# Fitting an antibody to a PilZ domain protein

The starting design is an antibody Fv, a pair of heavy and light variable domains, set against the strands and loops of a PilZ domain-containing protein from Desulfoluna. All structures and binding outcomes here are computed, with no experiment behind them.

Target: MGDLRHCDRFLPKRGAYIVFSPSFTRRGPLINISREGLSCIYYVNDTLDARSMDTCVNIRYGNFFLGGLPFRILSDKRIGTGRFGPFKMVRQRSLIFEALSVSQVVQVDYFIQNFTRLKYDFLEGPSSYR

Starting design: VH: EVQLVESGGGLVQPGGSLRLSCAASGFTLGLYYIHWVRQAPGKGLEWVAYIFAKAASTSYADSVKGRFTISADTSKNTAYLQMNSLRAEDTAVYYCAREEFPYEEFSGMDYWGQGTLVTVSS VL: DIQMTQSPSSLSASVGDRVTITCRASQSIYNFLAWYQQKPGKAPKLLIYSASNLESGVPSRFSGSRSGTDFTLTISSLQPEDFATYYCQQQGSDPLTFGQGTKVEIK

Computed backbone of the complex, before any changes:
């Protein structure tokens, strides 16, 4: 079940996506982001999952790029199977950033300020876990 | 095979309400952007709203904000457009369309429904 | 809001002609622009995405290009099935906006 969150979550502009490195094989939509972490969907071939170890997440929107964000996985679960294209599995991942540099903190803040909107009004409406 | 089928159009008086449905088959709706685009008789295309249900992400044209609500029921693989406080200028054919999440580029609306006509008149 | 100004609003052409339609954005949209074709009584059909990429199944006589905020759809040799109305749409900044359309008619 969901956990209680103390940070606001922000919804990215459509077309914001993530890529995991150094494999660069896990890619897909950015779902939401905070200063502490992000949630995403990614598409992957089943055989590549077992052999890849990615240590960083990278964020792109148009010409904007923010790379090399170290992370720890909070959850990673299968949510579907694609019938189209080369992707055979759809997964959802939630992660927390680890040991961001000062420059990376500033760039995460910049991304949030310029390419997202607040997912929920923190002081309004009943959010089960905000 | 990918399909989108709109339904729920009809004749309604100004100030009335109507709910349009966009039933999807051949793909998981919540993993795609679903758009509503309308076209008034003899006029051009006007984007109305989108939803990306997996991220709870929605957006609306200024002309419909506060009156229209886009939603999705992923268990039925269907998107909806709830239209309230309808006005004569809302008269149009309403299309739903899907857009694949852009991998490095926007991919556009690649599949469209047939449209459903909404007529707002007294 | 970003306005898309499409020109011409209509044109007449013969089979075999080279046809060019332009679309100007009111501010920078990078390459986030799509082109659609619509025939009477039918839903729009995607032709070009991200300014210059040809959608699968679309004939190679269609092409798109960008110069700054000016975007061009070109049909190199017009065919009978190309008589239709064409729309551009910017894809990147909400609200997503269409140009007013260009009707391509038989001469």
């Amino acid at each position: 079940m969901g956990d209680l969150r103390h940070c606001d979550r922000f919804l990215p502009k459509r077309g914001a996506y993530i890529v995991f490195s150094p494999s660069f094989t896990r890619r897909g939509p950015l779902i939401n982001i905070s200063r502490e972490g992000l949630s995403c969907i990614y598409y992957v071939n089943d055989t590549l999952d077992a052999r890849s170890m990615d240590t960083c997440v990278n964020i792109r929107y148009g010409n904007f790029f923010l790379g090399g964000l170290p992370f720890r996985i909070l959850s990673d679960k299968r949510i579907g199977t694609g019938r189209f294209g080369p992707f055979k599995m759809v997964r959802q991942r939630s992660l927390i950033f680890e040991a961001l540099s000062v420059s990376q903190v500033v760039q995460v803040d910049y991304f949030i300020q310029n390419f997202t909107r607040l997912k929920y009004d923190f002081l309004e409406g009943p959010s089960s876990y905000r | 095979e990918v399909q989108l089928v709109e339904s729920g159009g009809g004749l309604v008086q100004p100030g009335g309400s109507l709910r349009l449905s966009c039933a999807a088959s051949g793909f998981t709706l919540g993993l795609y952007y679903i758009h509503w685009v309308r076209q008034a008789p003899g006029k051009g295309l006007e984007w109305v709203a989108y939803i990306f249900a997996k991220a709870a992400s929605t957006s609306y044209a200024d002309s419909v904000k506060g009156r229209f609500t886009i939603s999705a029921d992923t268990s039925k693989n269907t998107a909806y457009l709830q239209m309230n406080s309808l006005r004569a200028e809302d008269t149009a054919v309403y299309y739903c369309a899907r857009e694949e999440f852009p991998y490095e580029e926007f991919s556009g609306m690649d599949y469209w429904g047939q449209g459903t006509l909404v007529t707002v008149s007294s | 809001d970003i306005q898309m100004t499409q020109s011409p609003s209509s044109l007449s052409a013969s089979v075999g002609d080279r046809v060019t339609i332009t679309c100007r954005a009111s501010q920078s949209i990078y390459n986030f622009l799509a082109w659609y074709q619509q025939k009477p009584g039918k839903a729009p059909k995607l032709l070009i995405y991200s300014a210059s990429n040809l959608e699968s199944g679309v004939p190679s006589r269609f092409s798109g290009s960008r110069s700054g905020t000016d975007f061009t759809l070109t049909i190199s040799s017009l065919q009978p099935e190309d008589f239709a109305t064409y729309y551009c749409q910017q894809q990147g900044s909400d609200p997503l906006t269409f140009g007013q359309g260009t009707k391509v008619e038989i001469k």

Antibody residues carry H: or L: for the heavy or light chain, and target residues have no prefix. Numbering is sequential along each chain.

The target's R14 forms a salt bridge with H:E99 and a hydrogen bond with the backbone of L:Q91, while H:Y33, H:Y50, H:F106 and L:L96 gather around it. The third heavy-chain loop, CDR-H3, also covers Y17 and the stretch from R27 to P29. CDR-H2 rests on I31, I41 and I79.

## The heavy-chain flank and the R14 pocket

The first design makes the replacement H:L31I in CDR-H1, where leucine only grazes I41, I79 and V90. The change is predicted to be about neutral for binding. Isoleucine settles against V90, but one nonpolar side chain of this size seems as useful as the other. The starting design remains the running best.

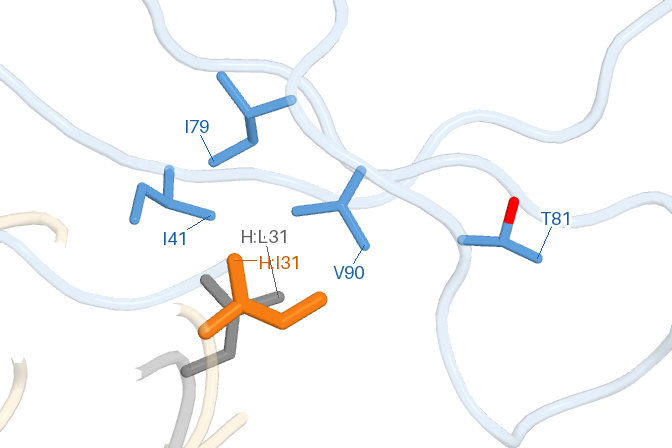
H:L31I beside I41, I79, T81 and V90, with the old side chain in gray, the new one in orange and target residues in blue. Throughout, dashed lines are the polar contacts of just the one model drawn; the description keeps to bonds found in a majority of the models.

H:S57G removes a CDR-H2 side chain that lightly brushes the target's L11 and R117. The variant shows reduced predicted binding. It has no reliable placement on the target, so contacts cannot explain the result, though glycine may loosen the loop.

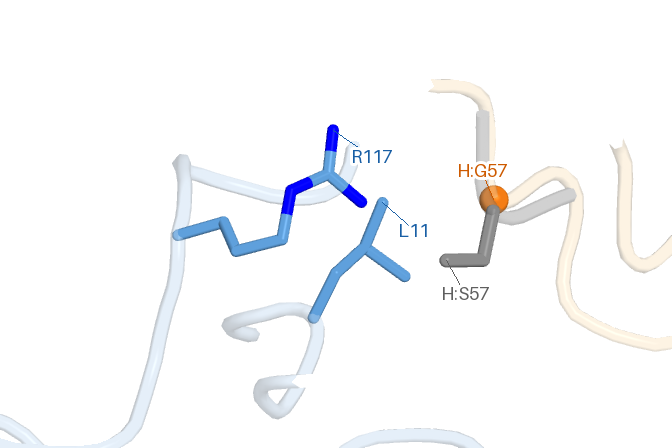
H:S57G with the target's L11 and R117.

Let's talk about H:Y33H, which replaces a tyrosine lying against R14. It is expected to hurt binding, and the modelled complex is too uncertain to read. Histidine is smaller and may offer the arginine's flat guanidinium group a poorer surface to rest on.

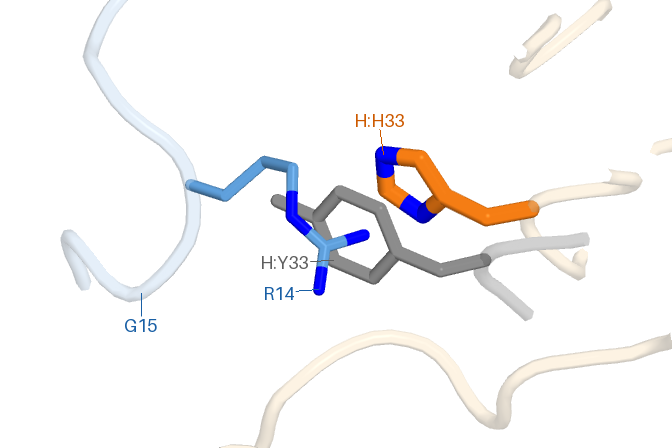
H:Y33H next to R14 and G15.

L:L96W enlarges a CDR-L3 leucine that also touches R14. It is a predicted loss for binding. No dependable arrangement emerges, so crowding by tryptophan is only a guess. The starting design is still the running best.

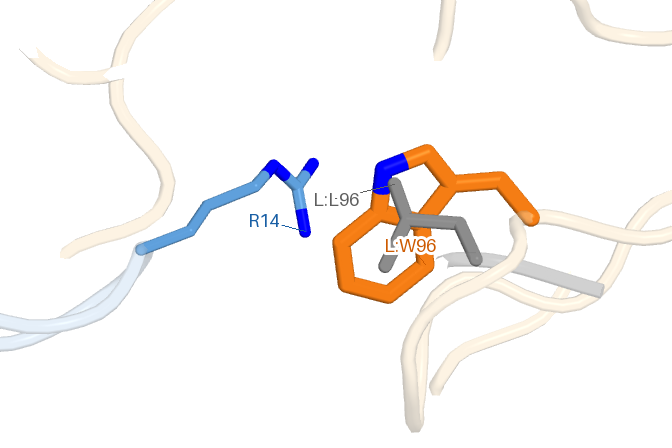
L:L96W alongside R14.

## CDR-H3 and the surface around P29

H:F101P replaces a phenylalanine that spreads across G15, Y17, G28 and P29. This variant gains a great deal of predicted affinity and becomes the running best. Proline keeps just the P29 contact, so more contact at this position cannot be the explanation. Its ring restricts the backbone, which may hold CDR-H3 in a shape that suits its neighbours. H:Y103, for example, now reaches beyond R27 to G28 and Y43.

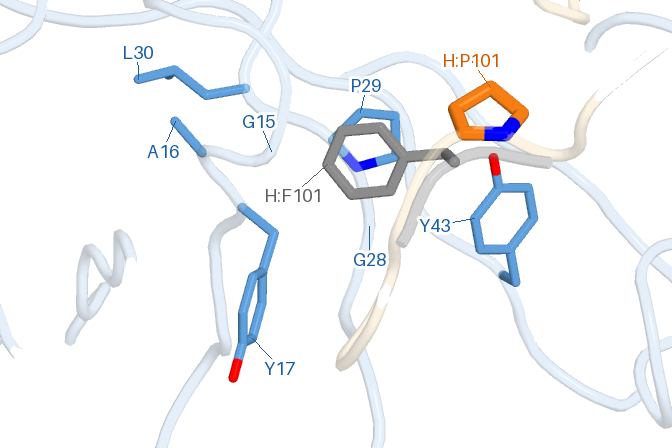
H:F101P among G15, Y17, G28, P29 and Y43.

With the proline carried forward, H:Y103E puts an acid in place of that tyrosine on R27, G28 and Y43. The change badly hurts computed binding. Glutamate forms a salt bridge with R83, the antibody shifts, and H:L31 meets V90. The new charge pair apparently cannot make up for the broad surface of an aromatic ring.

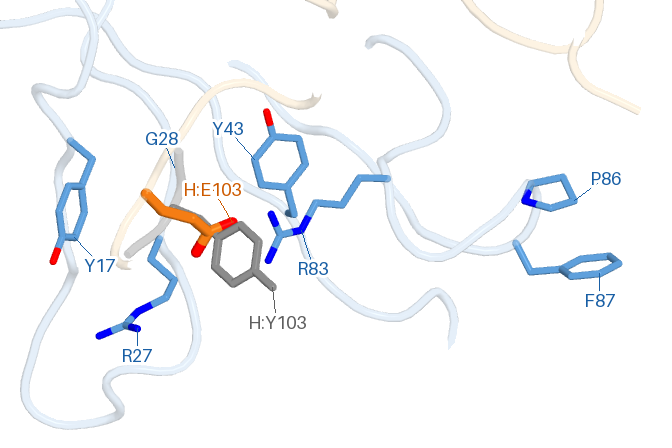
H:Y103E with Y17, R27, G28, Y43 and R83.

H:E100K reverses the charge of a residue leaning on F84. Modelled binding is weaker than for the running best. Lysine still touches F84, and new hydrogen bonds join H:T28 to T81 and the H:L31 backbone to Y43. However, H:A55 leaves I31, H:P101 leaves P29 and H:Y103 leaves Y43. The lost packing probably outweighs the added bonds.

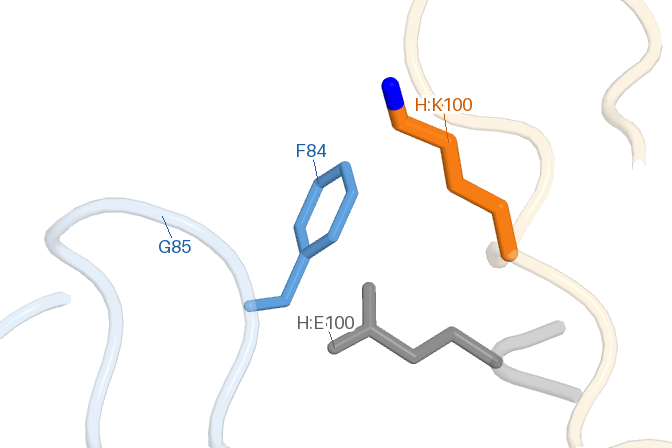
H:E100K near F84 and G85.

## The nonpolar strands and the light-chain side of R14

Next comes H:L31F, at a leucine that rests on I79 in the running best. It is predicted to hurt binding severely. Phenylalanine reaches I41, I79 and Q92, but the antibody moves. H:E100 picks up Y43 and R83, L:E55 forms a salt bridge with R83, and H:Y33 loses R14. Since isoleucine is tolerated in the starting design, the likely trouble is the ring's bulk, which may lever the antibody out of position.

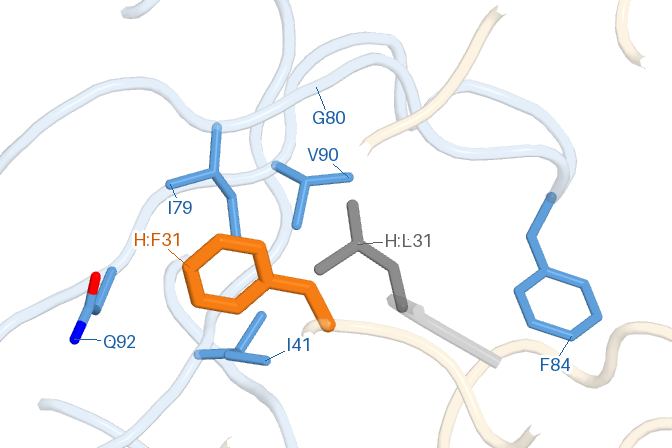
H:L31F with I41, I79, F84, V90 and Q92.

L:L96F changes a leucine that by now only skims R14. The replacement is a loss for computed binding. Phenylalanine presses against R14 and H:E104 gains packing with R27, as the antibody again shifts. Taken with the tryptophan result, this suggests that an aromatic ring fits poorly on this side of the pocket.

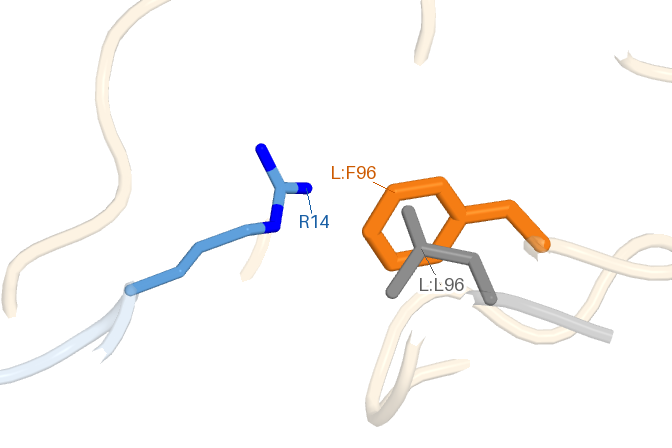
L:L96F beside R14.

H:K54I replaces a CDR-H2 lysine that lies against Q92 and hydrogen bonds to it. The variant gains predicted affinity and becomes the running best, carrying both H:P101 and H:I54. Isoleucine keeps the Q92 contact without the hydrogen bond. With I31, I41 and I79 nearby, a compact nonpolar group may be easier to bury than a flexible, charged one.

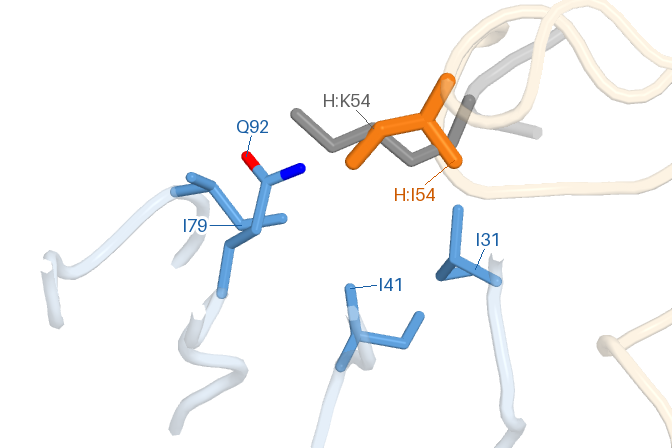
H:K54I among I31, I41, I79 and Q92.

H:I54F exchanges that isoleucine on Q92 for an aromatic residue. The change hurts modelled binding, so isoleucine stays. Phenylalanine touches I31, I41 and I79 as well as Q92, and the contacts alone do not explain the drop. Accommodating the ring may carry a cost in fit.

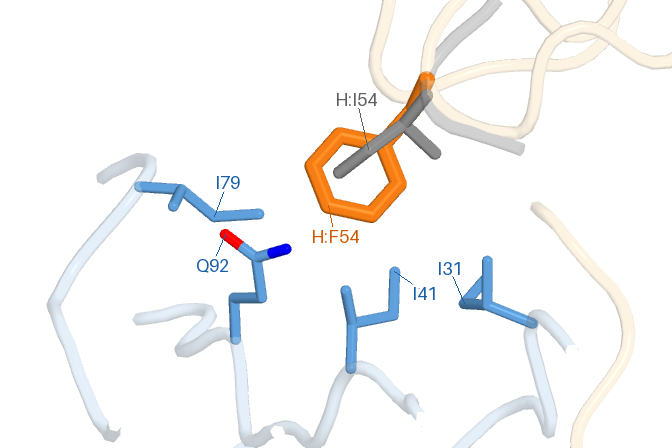
H:I54F with I31, I41, I79 and Q92.

## Around R14, P29 and Q92

L:Q91K alters the glutamine whose backbone hydrogen bonds to R14. The variant shows essentially unchanged predicted binding and is not kept. The bond survives, as a backbone bond can, although lysine brings a positive charge close to the arginine. H:Y32 gains F84, H:P102 trades R14 for Y17 and P29, and H:Y103 loses Y17 and G28. These effects may roughly cancel.

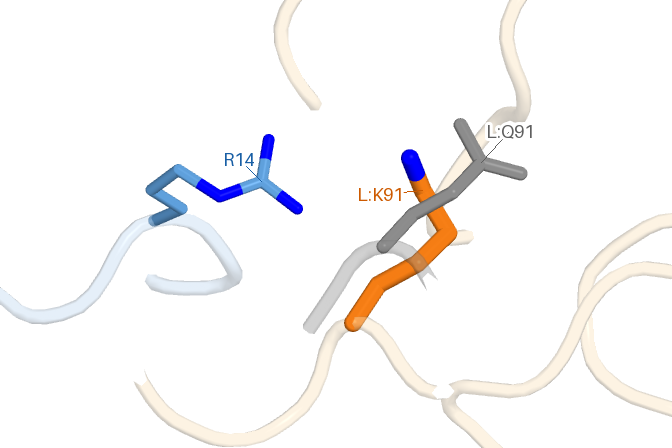
L:Q91K next to R14.

Now consider H:P101V, at the proline resting on P29. It is expected to weaken binding. Valine touches P29 too, so the difference does not show in the contacts. That supports the idea that proline contributes through backbone shape, which another small nonpolar residue cannot reproduce.

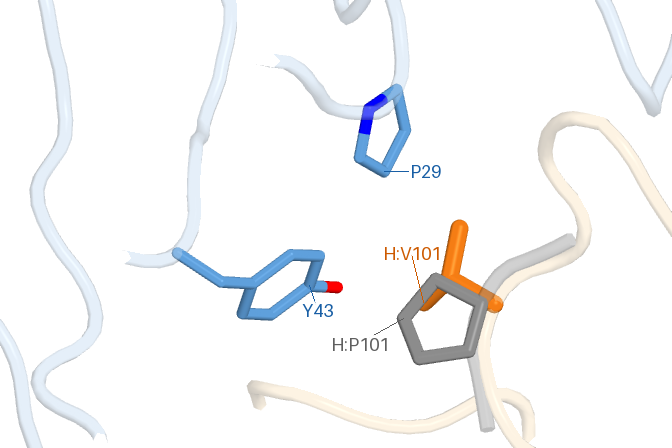
H:P101V beside P29 and Y43.

H:I54Y returns to the isoleucine against Q92. It is a loss for predicted binding. Tyrosine adds I41 and I79 to the Q92 contact, but a hydrogen bond that H:S57 makes to R117 in the running best disappears. As with phenylalanine, a ring here may be too large for CDR-H2 to sit comfortably.

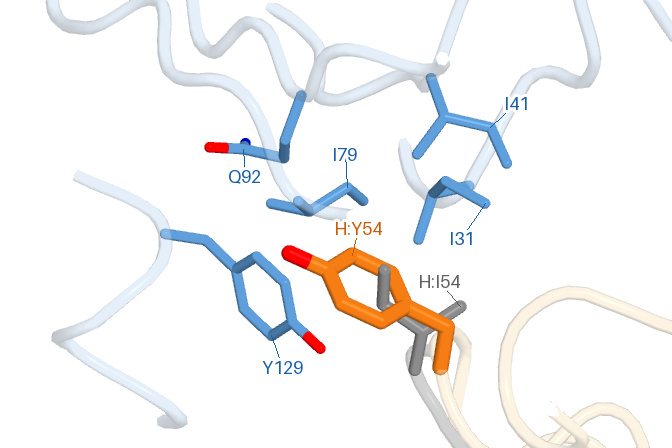
H:I54Y with I31, I41, I79, Q92 and Y129.

## The whole interface

The best design overall combines H:F101P and H:K54I. Its predicted binding is far better than that of the start, and its interface is modelled with confidence.

Final design: VH: EVQLVESGGGLVQPGGSLRLSCAASGFTLGLYYIHWVRQAPGKGLEWVAYIFAIAASTSYADSVKGRFTISADTSKNTAYLQMNSLRAEDTAVYYCAREEPPYEEFSGMDYWGQGTLVTVSS VL: DIQMTQSPSSLSASVGDRVTITCRASQSIYNFLAWYQQKPGKAPKLLIYSASNLESGVPSRFSGSRSGTDFTLTISSLQPEDFATYYCQQQGSDPLTFGQGTKVEIK

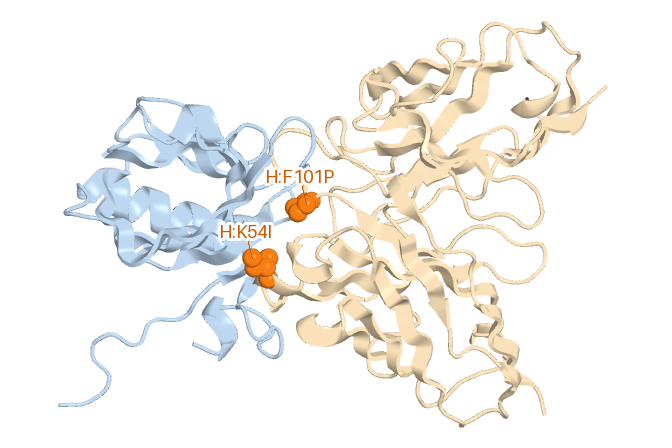
The final complex, with the target in pale blue, the antibody in pale orange, and the H:F101P and H:K54I side chains as orange spheres.

The predictions favor a binder that surrounds R14, with an acid at H:E99, aromatic rings at H:Y33, H:Y50 and H:F106, and a backbone hydrogen bond from L:Q91. In CDR-H3 they favor proline at H:101 against P29 and tyrosine at H:103 across Y17, R27 to P29 and Y43. Glutamate is preferred to lysine at H:100, and H:E104 pairs with R27.

Along the strands, medium-sized aliphatic residues fare best: leucine or isoleucine at H:31 and isoleucine at H:54. Beside them, H:F52 and H:A55 cover I31, while H:S57 and the H:T58 backbone bond to R117.

The predictions argue against glycine at H:57, histidine at H:33, valine or phenylalanine at H:101 and glutamate at H:103. They also disfavor aromatic rings at H:31, H:54 and L:96, even where a ring touches more of the target.